User: How does a binder grip a surface that mixes aromatic rings, charged side chains and a cysteine-rich loop? My target is an SRCR domain-containing protein from an unclassified Streptomyces, and my binder is a nanobody.

Target: MTESLPADVADVLAAVLNTDSPVHAALRRQVPHLSVRARCTCGCGTAYFELDTAEVAPAPADPGTVVAAEAQLVTEAGECPGKVLAFMEGGYLSWLEVCSWSDDIEVTLAAARHWIQPRS

Starting nanobody: QVQLVETGGGLVQTGGSLRLSCKASGRTSLIRAIGWFRQAPGKERDFVAKISWYTGHTTYADSVKGRFTISRDNASNMVYLLMNNLKPEDTAVYYCAAGVHPGSSSRSASKYDYWGQGTQVTVSS

Structure prediction before any mutation:
Amino acid sequence: MTESLPADVADVLAAVLNTDSPVHAALRRQVPHLSVRARCTCGCGTAYFELDTAEVAPAPADPGTVVAAEAQLVTEAGECPGKVLAFMEGGYLSWLEVCSWSDDIEVTLAAARHWIQPRS
Amino acid sequence: QVQLVETGGGLVQTGGSLRLSCKASGRTSLIRAIGWFRQAPGKERDFVAKISWYTGHTTYADSVKGRFTISRDNASNMVYLLMNNLKPEDTAVYYCAAGVHPGSSSRSASKYDYWGQGTQVTVSS
Repeated sequence: MTESLPADVADVLAAVLNTDSPVHAALRRQVPHLSVRARCTCGCGTAYFELDTAEVAPAPADPGTVVAAEAQLVTEAGECPGKVLAFMEGGYLSWLEVCSWSDDIEVTLAAARHWIQPRS
Repeated sequence: QVQLVETGGGLVQTGGSLRLSCKASGRTSLIRAIGWFRQAPGKERDFVAKISWYTGHTTYADSVKGRFTISRDNASNMVYLLMNNLKPEDTAVYYCAAGVHPGSSSRSASKYDYWGQGTQVTVSS
């Protein structure tokens, strides 16, 4: 199916789209149809998506941009330097954002693969 | 493509309080963080406080922790800086700034892409 998702993106999406809700179920069906059209130039790994909306149904959604899933990041030392957020627009996955608030810890999507606690 | 307008500055006595407001308009969907910075005459622009747009996470300069509170009104694109227990060293022009880049902590003014014109805060003895 889609082999265009880098491992950091694929792993984080799987970790955050982890509930039985109709929204997450619909978004999980979208994942095989995603490609990454761009990354943030800041080096954090935030990924902007592209998909053909004719190939897959939208999730139930309010109008506009919605945070569809999120996870707090917790390092091995127990620090909480940021979050990851999966955004949807019009019911379709739109981007996966790395949000950092640490001065001392470099937070990237690649690091986030290892720092997501498996709780919503 | 983002416009920021600060209001609420003024003259206040030591120990007093002010609330600064920053109204964001234009393409506000670009915003990832709003920061407050201040610049005293002859000094560099210093970080004061920041709020992450989508998470609400706040960060403060050590010099203002416990005295200043940054907050956001999600409905109105307004960000506030409540300044309590003001001291003469808080005297400065206060700037609201918007960063459009996710994924890094932004205590540095160079990470902010859009700036307001500033509002003067003067704390008298």

Reply: It has to cover nonpolar surface while giving polar groups partners. Every structure and binding outcome here comes from prediction, not measurement. Numbering runs sequentially along each chain, with no antibody scheme.

Initially, the binder's CDR1 loop meets target E97, CDR2 lies across target K83, F87, C99 and W101, and CDR3 reaches target C40, T46, E97 and D103. Each mutant builds on, and is compared with, the best design so far.

User: Is the effect of T55→R on affinity positive, negative, or null?

Reply: Negative, as predicted. This CDR2 threonine rests against target K83, C99 and W101, whereas the mutant has no reliable placement. A long cation may fit poorly beside that lysine.

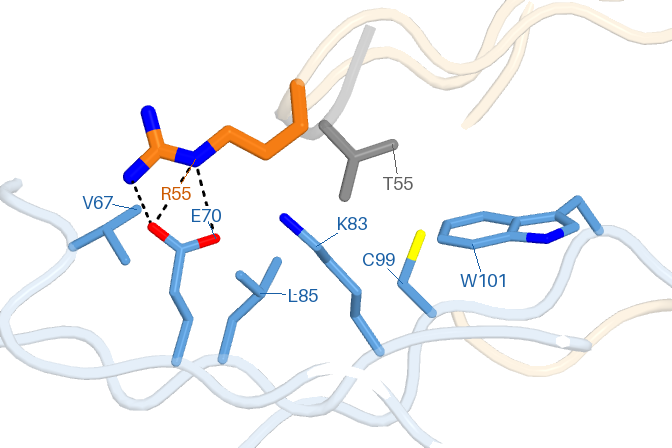
T55→R near target K83, C99 and W101, with the old side chain gray, the new orange and target residues blue. Throughout, dashed lines are the polar contacts of just the one model drawn; the discussion ignores those that don't recur across predictions.

User: Does Y54→D make the binder stick better?

Reply: No, predicted binding is far worse. The CDR2 tyrosine leans on target F87, and with aspartate no convincing complex emerges. A small carboxylate probably cannot replace that ring contact.

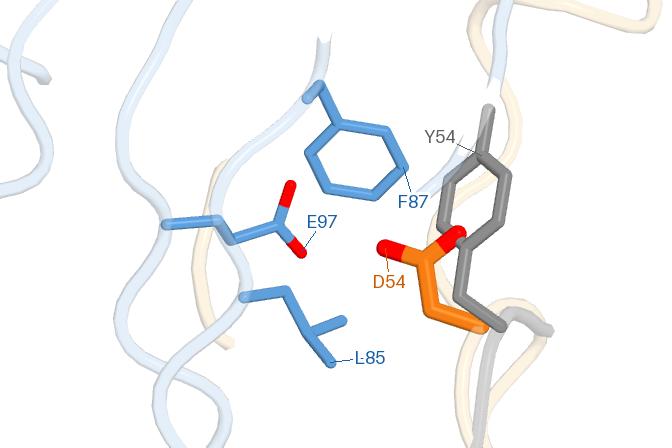
Y54→D overlaid on the earlier pose, with target L85, F87 and E97.

User: Is it true that H101→W leaves binding unaffected?

Reply: No, modelled binding drops sharply. The CDR3 histidine only grazes target C40, yet tryptophan leaves the binder's placement uncertain, perhaps because its double ring is too broad.

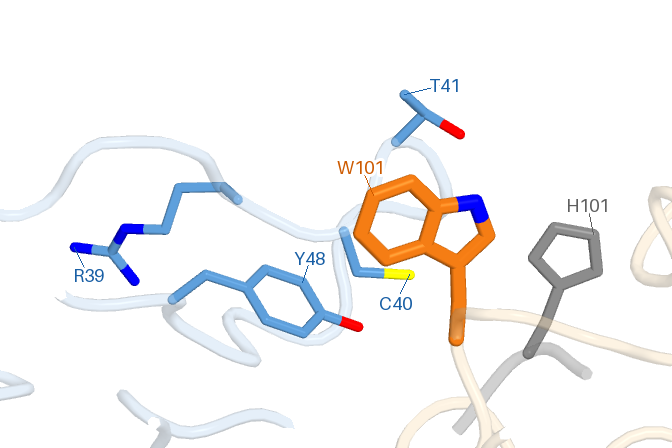
H101→W beside target C40, T41 and Y48.

User: Say whether Y54→W raises binding.

Reply: It doesn't; predicted binding is about flat. Tryptophan keeps the contact with target F87 and adds target T65, suggesting that either aromatic side chain serves. Tyrosine stays.

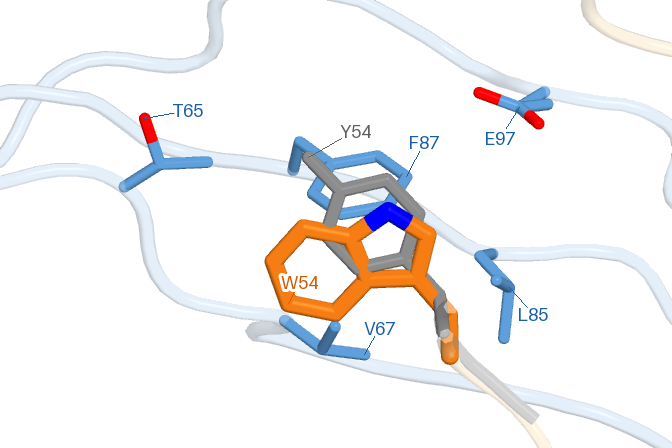
Y54→W with target T65 and F87.

User: How would you describe the impact of H57→F?

Reply: Strongly negative, the predictions say. This CDR2 histidine both touches and hydrogen-bonds to target W101. Phenylalanine gives no dependable arrangement, plausibly because its ring lacks the nitrogens for that bond.

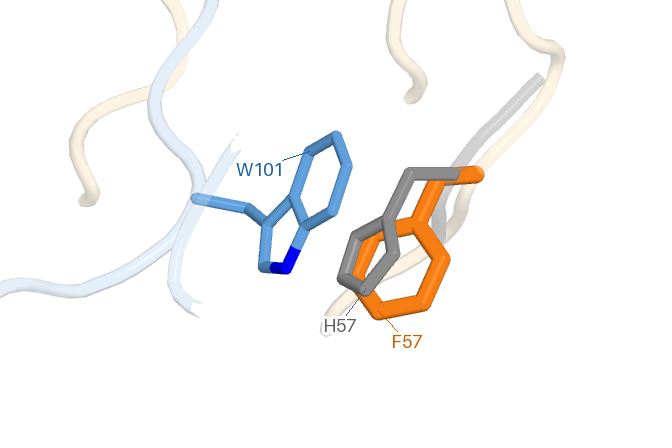
H57→F beside target W101.

User: Are S52→V and H101→Y together positive, negative, or null?

Reply: Positive for predicted affinity, making this the best design so far. In CDR2, serine's faint contact with target C99 gives way to valine against target W101. Tyrosine settles against target C40 and C42, where histidine only brushed C40.

Binder K50 also gains a hydrogen bond to the backbone of target W101 and a salt bridge to target D103, which now bonds to binder R107's backbone. Closer packing may explain the gain, but neither substitution can be credited alone. Both carry forward.

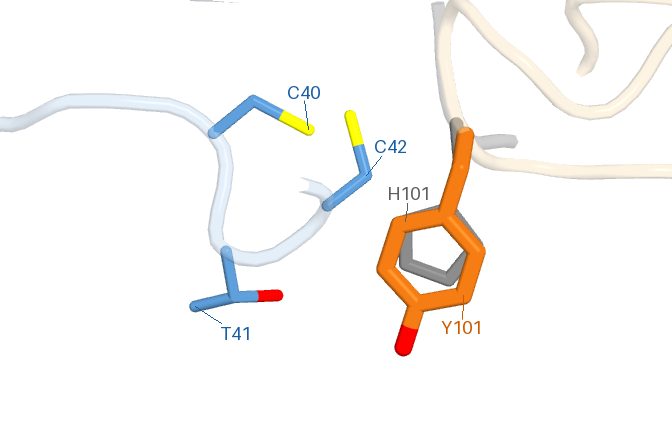
H101→Y with target C40, T41 and C42.

User: Does R32→Y improve the grip?

Reply: No, it is expected to weaken it greatly. The CDR1 arginine forms a salt bridge with target E97. Neutral tyrosine cannot pair with that charge, which may be why no clear binding mode appears.

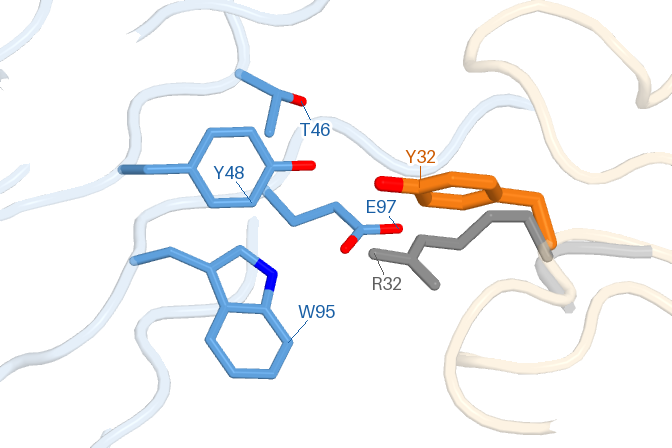
R32→Y overlaid on the earlier pose, with target Y48, W95 and E97.

User: Would S106→N leave binding unchanged?

Reply: No, computed binding falls steeply. Both side chains at this CDR3 position merely skim target D103, though binder P102 loses contact with target C44. The contacts do not explain so large a drop.

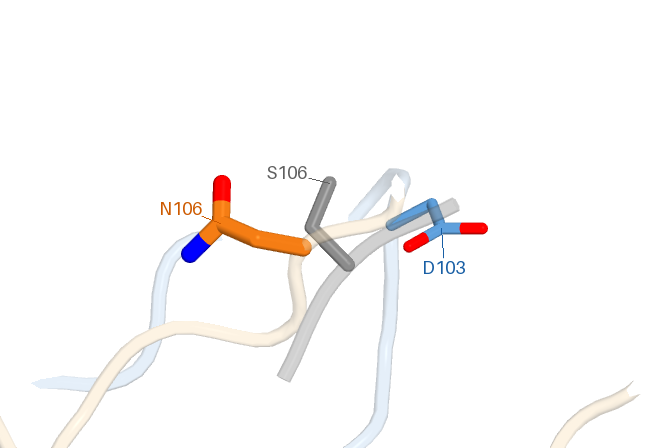
S106→N beside target D103.

User: Say whether R32→Y with R107→E raises binding.

Reply: It doesn't; predicted binding is far lower. The arginines, in CDR1 and CDR3, pair with target E97 and D103 respectively, and the mutant has no trustworthy placement. Glutamate may repel target D103, but R32→Y is already very damaging alone.

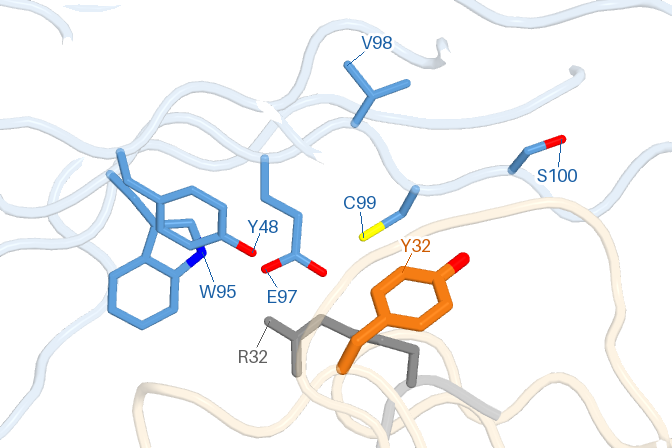
R32→Y in the double mutant, with target W95 and E97.

User: What is the impact of T55→M?

Reply: Very negative, as modelled. Threonine sits among target K83, C99 and W101, while methionine leaves the complex unresolved. Since neutral methionine and charged arginine both lose, length may be the shared problem.

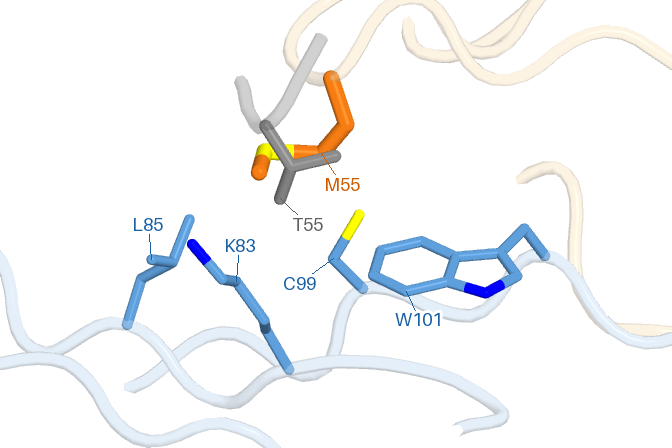
T55→M among target K83, L85, C99 and W101.

User: Is the effect of Y101→N with R107→G positive, negative, or null?

Reply: Negative, by prediction. Asparagine holds target C42 but releases C40, and glycine gives up arginine's salt bridge and backbone hydrogen bond to target D103. Binder K50 also loses its bond to target W101, and binder P102 its contact with target C44. Either substitution could be responsible.

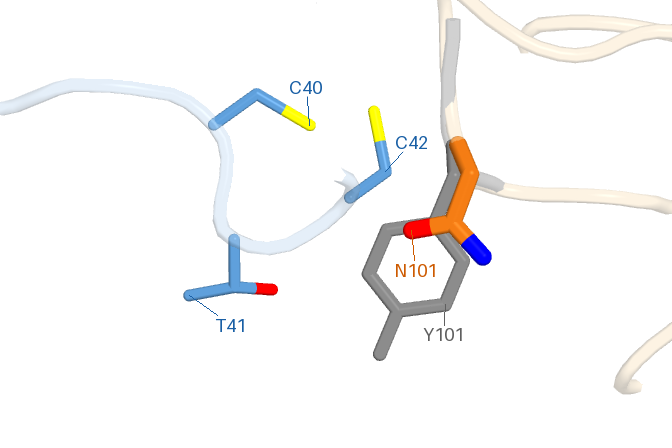
Y101→N with target C40, T41 and C42.

User: Does R32→K make the binder hold tighter?

Reply: No, predicted binding is much worse. Lysine keeps the charge but yields no credible complex. Pairing with target E97 probably depends on arginine's reach or its flat, hydrogen-bonding guanidinium group.

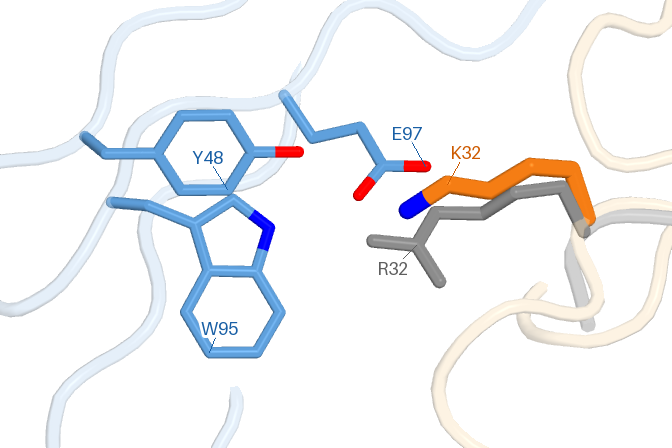
R32→K overlaid on the earlier pose, with target Y48, W95 and E97.

User: Is binding unaffected by Y101→N with P102→Y?

Reply: No, it is computed to fall a long way. The original tyrosine covers target C40 and C42, and the CDR3 proline nestles among target C40, C44, T46 and E97. The mutant cannot be placed with confidence. Crowding at the proline's site is plausible, though the two effects are not separated.

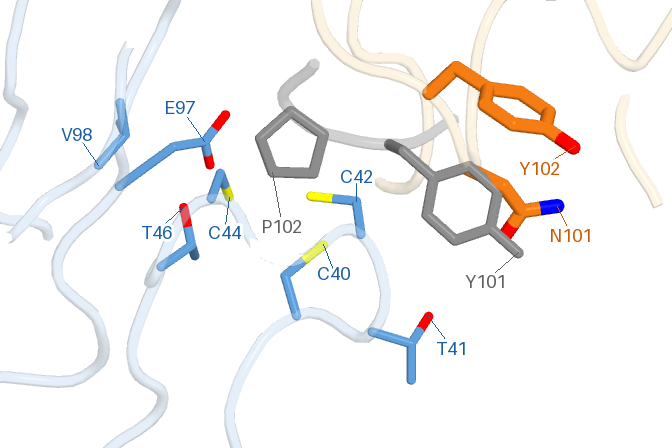
Y101→N and P102→Y overlaid on the earlier pose, with target C40, C42, C44 and E97.

User: Say whether T55→V raises binding.

Reply: It does in the prediction, and valine carries forward. Contacts with target C99 and W101 persist, while target L85 replaces K83. Valine keeps threonine's branched shape but swaps a hydroxyl for a methyl, which likely suits these nonpolar neighbours.

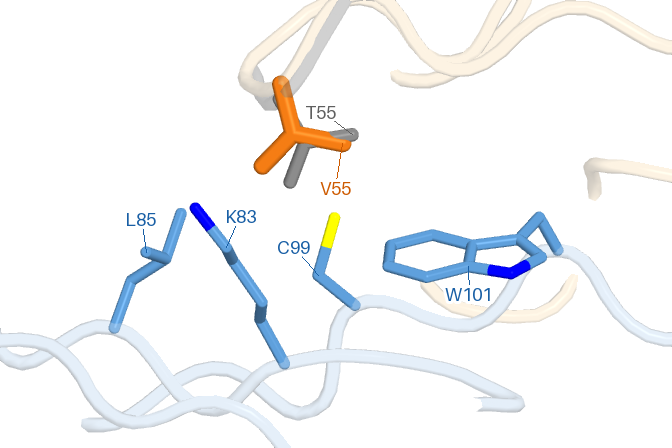
T55→V among target K83, L85, C99 and W101.

User: How would you describe the impact of G103→S?

Reply: Positive, as modelled, so serine joins the best design so far. Like glycine, it only brushes target C42, and it also skims target S100. However, neighbouring binder P102 gains contact with target C99 and a backbone-to-backbone hydrogen bond with target S100, while binder V55 trades target C99 for K83. Serine may act indirectly by restricting CDR3's shape.

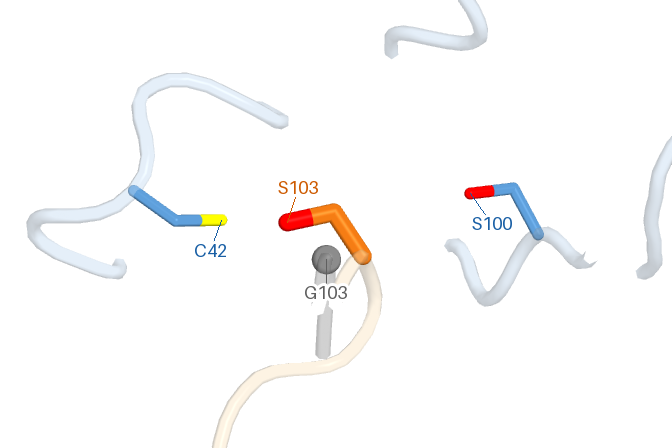
G103→S with target C42 and S100.

User: Is S106→Y positive, negative, or null?

Reply: Heavily negative for expected affinity. The serine now hydrogen-bonds to target D103, whereas tyrosine finds no lasting partner. Binder P102 loses target C40 and C99, and binder S105 loses target W101. Despite new contacts from binder V55 and S103, the ring seems to disturb the loop's fit.

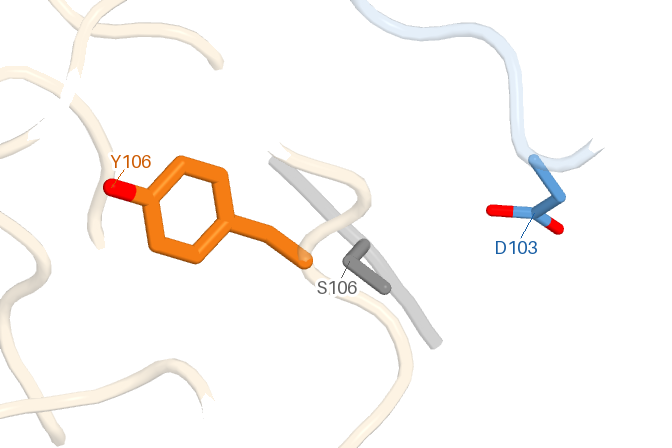
S106→Y beside target D103.

User: Does P102→H help the binder stick?

Reply: No, modelled binding is far weaker. Histidine adds a hydrogen bond to target E97 and contact with V98, but loses target T46, C99 and the backbone bond to S100. Binder Y101, S105 and S106 lose interactions too, suggesting that proline's rigid ring organizes CDR3.

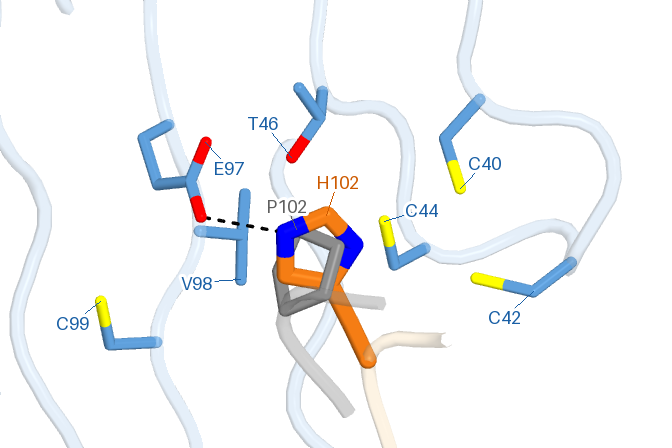
P102→H among target C40, C44, E97 and V98.

User: Would S105→V with R107→K leave binding as it is?

Reply: No, predicted binding drops. In CDR3, valine keeps target W101 and adds S100, and lysine preserves arginine's contacts with target D103. Yet binder P102 loses target T46, C99 and its bond to S100. That shift may be the cost, though it cannot be assigned to either substitution.

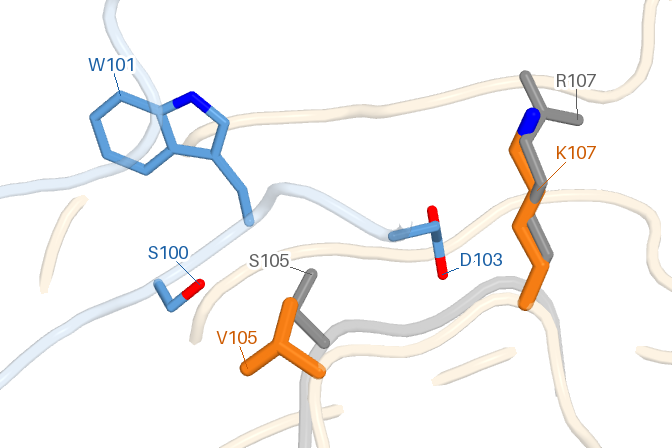
S105→V and R107→K with target S100, W101 and D103.

User: Which design is best overall?

Reply: The one carrying S52→V, T55→V, H101→Y and G103→S, which is predicted to bind far better than the start, with a confidently modelled interface.

Its sequence: QVQLVETGGGLVQTGGSLRLSCKASGRTSLIRAIGWFRQAPGKERDFVAKIVWYVGHTTYADSVKGRFTISRDNASNMVYLLMNNLKPEDTAVYYCAAGVYPSSSSRSASKYDYWGQGTQVTVSS

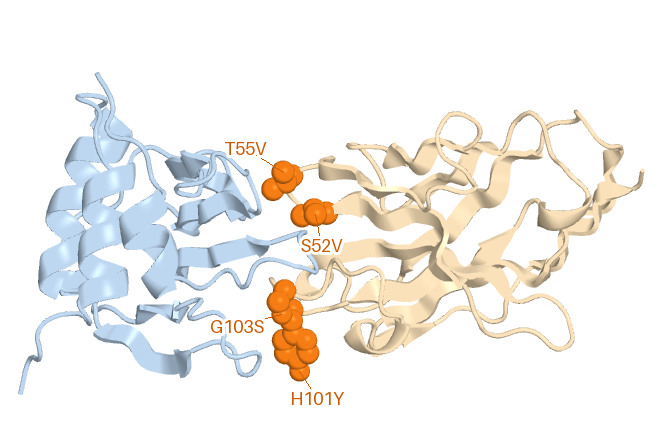
The final complex, with the target pale blue, the binder pale orange and the substituted side chains as orange spheres.

User: What does this target want from a binder?

Reply: The predictions favor arginine at binder position 32 against target E97, and an aromatic ring at 54 against target F87. Around target W101, they favor compact, nonpolar V55 and hydrogen-bonding H57 on the binder. Binder V52 and Y101, facing that tryptophan and the cysteine loop respectively, are supported only as a pair.

In CDR3, they favor P102 seated among the target's cysteines, small serines at 103 and 106, and R107 beside target D103, although that arginine is never changed alone.

They disfavor long side chains at binder position 55, aspartate at 54, phenylalanine at 57, tryptophan at 101, larger residues at 102 or 106, and even lysine at 32. An added contact appears to be worth little if it unseats the binder's proline.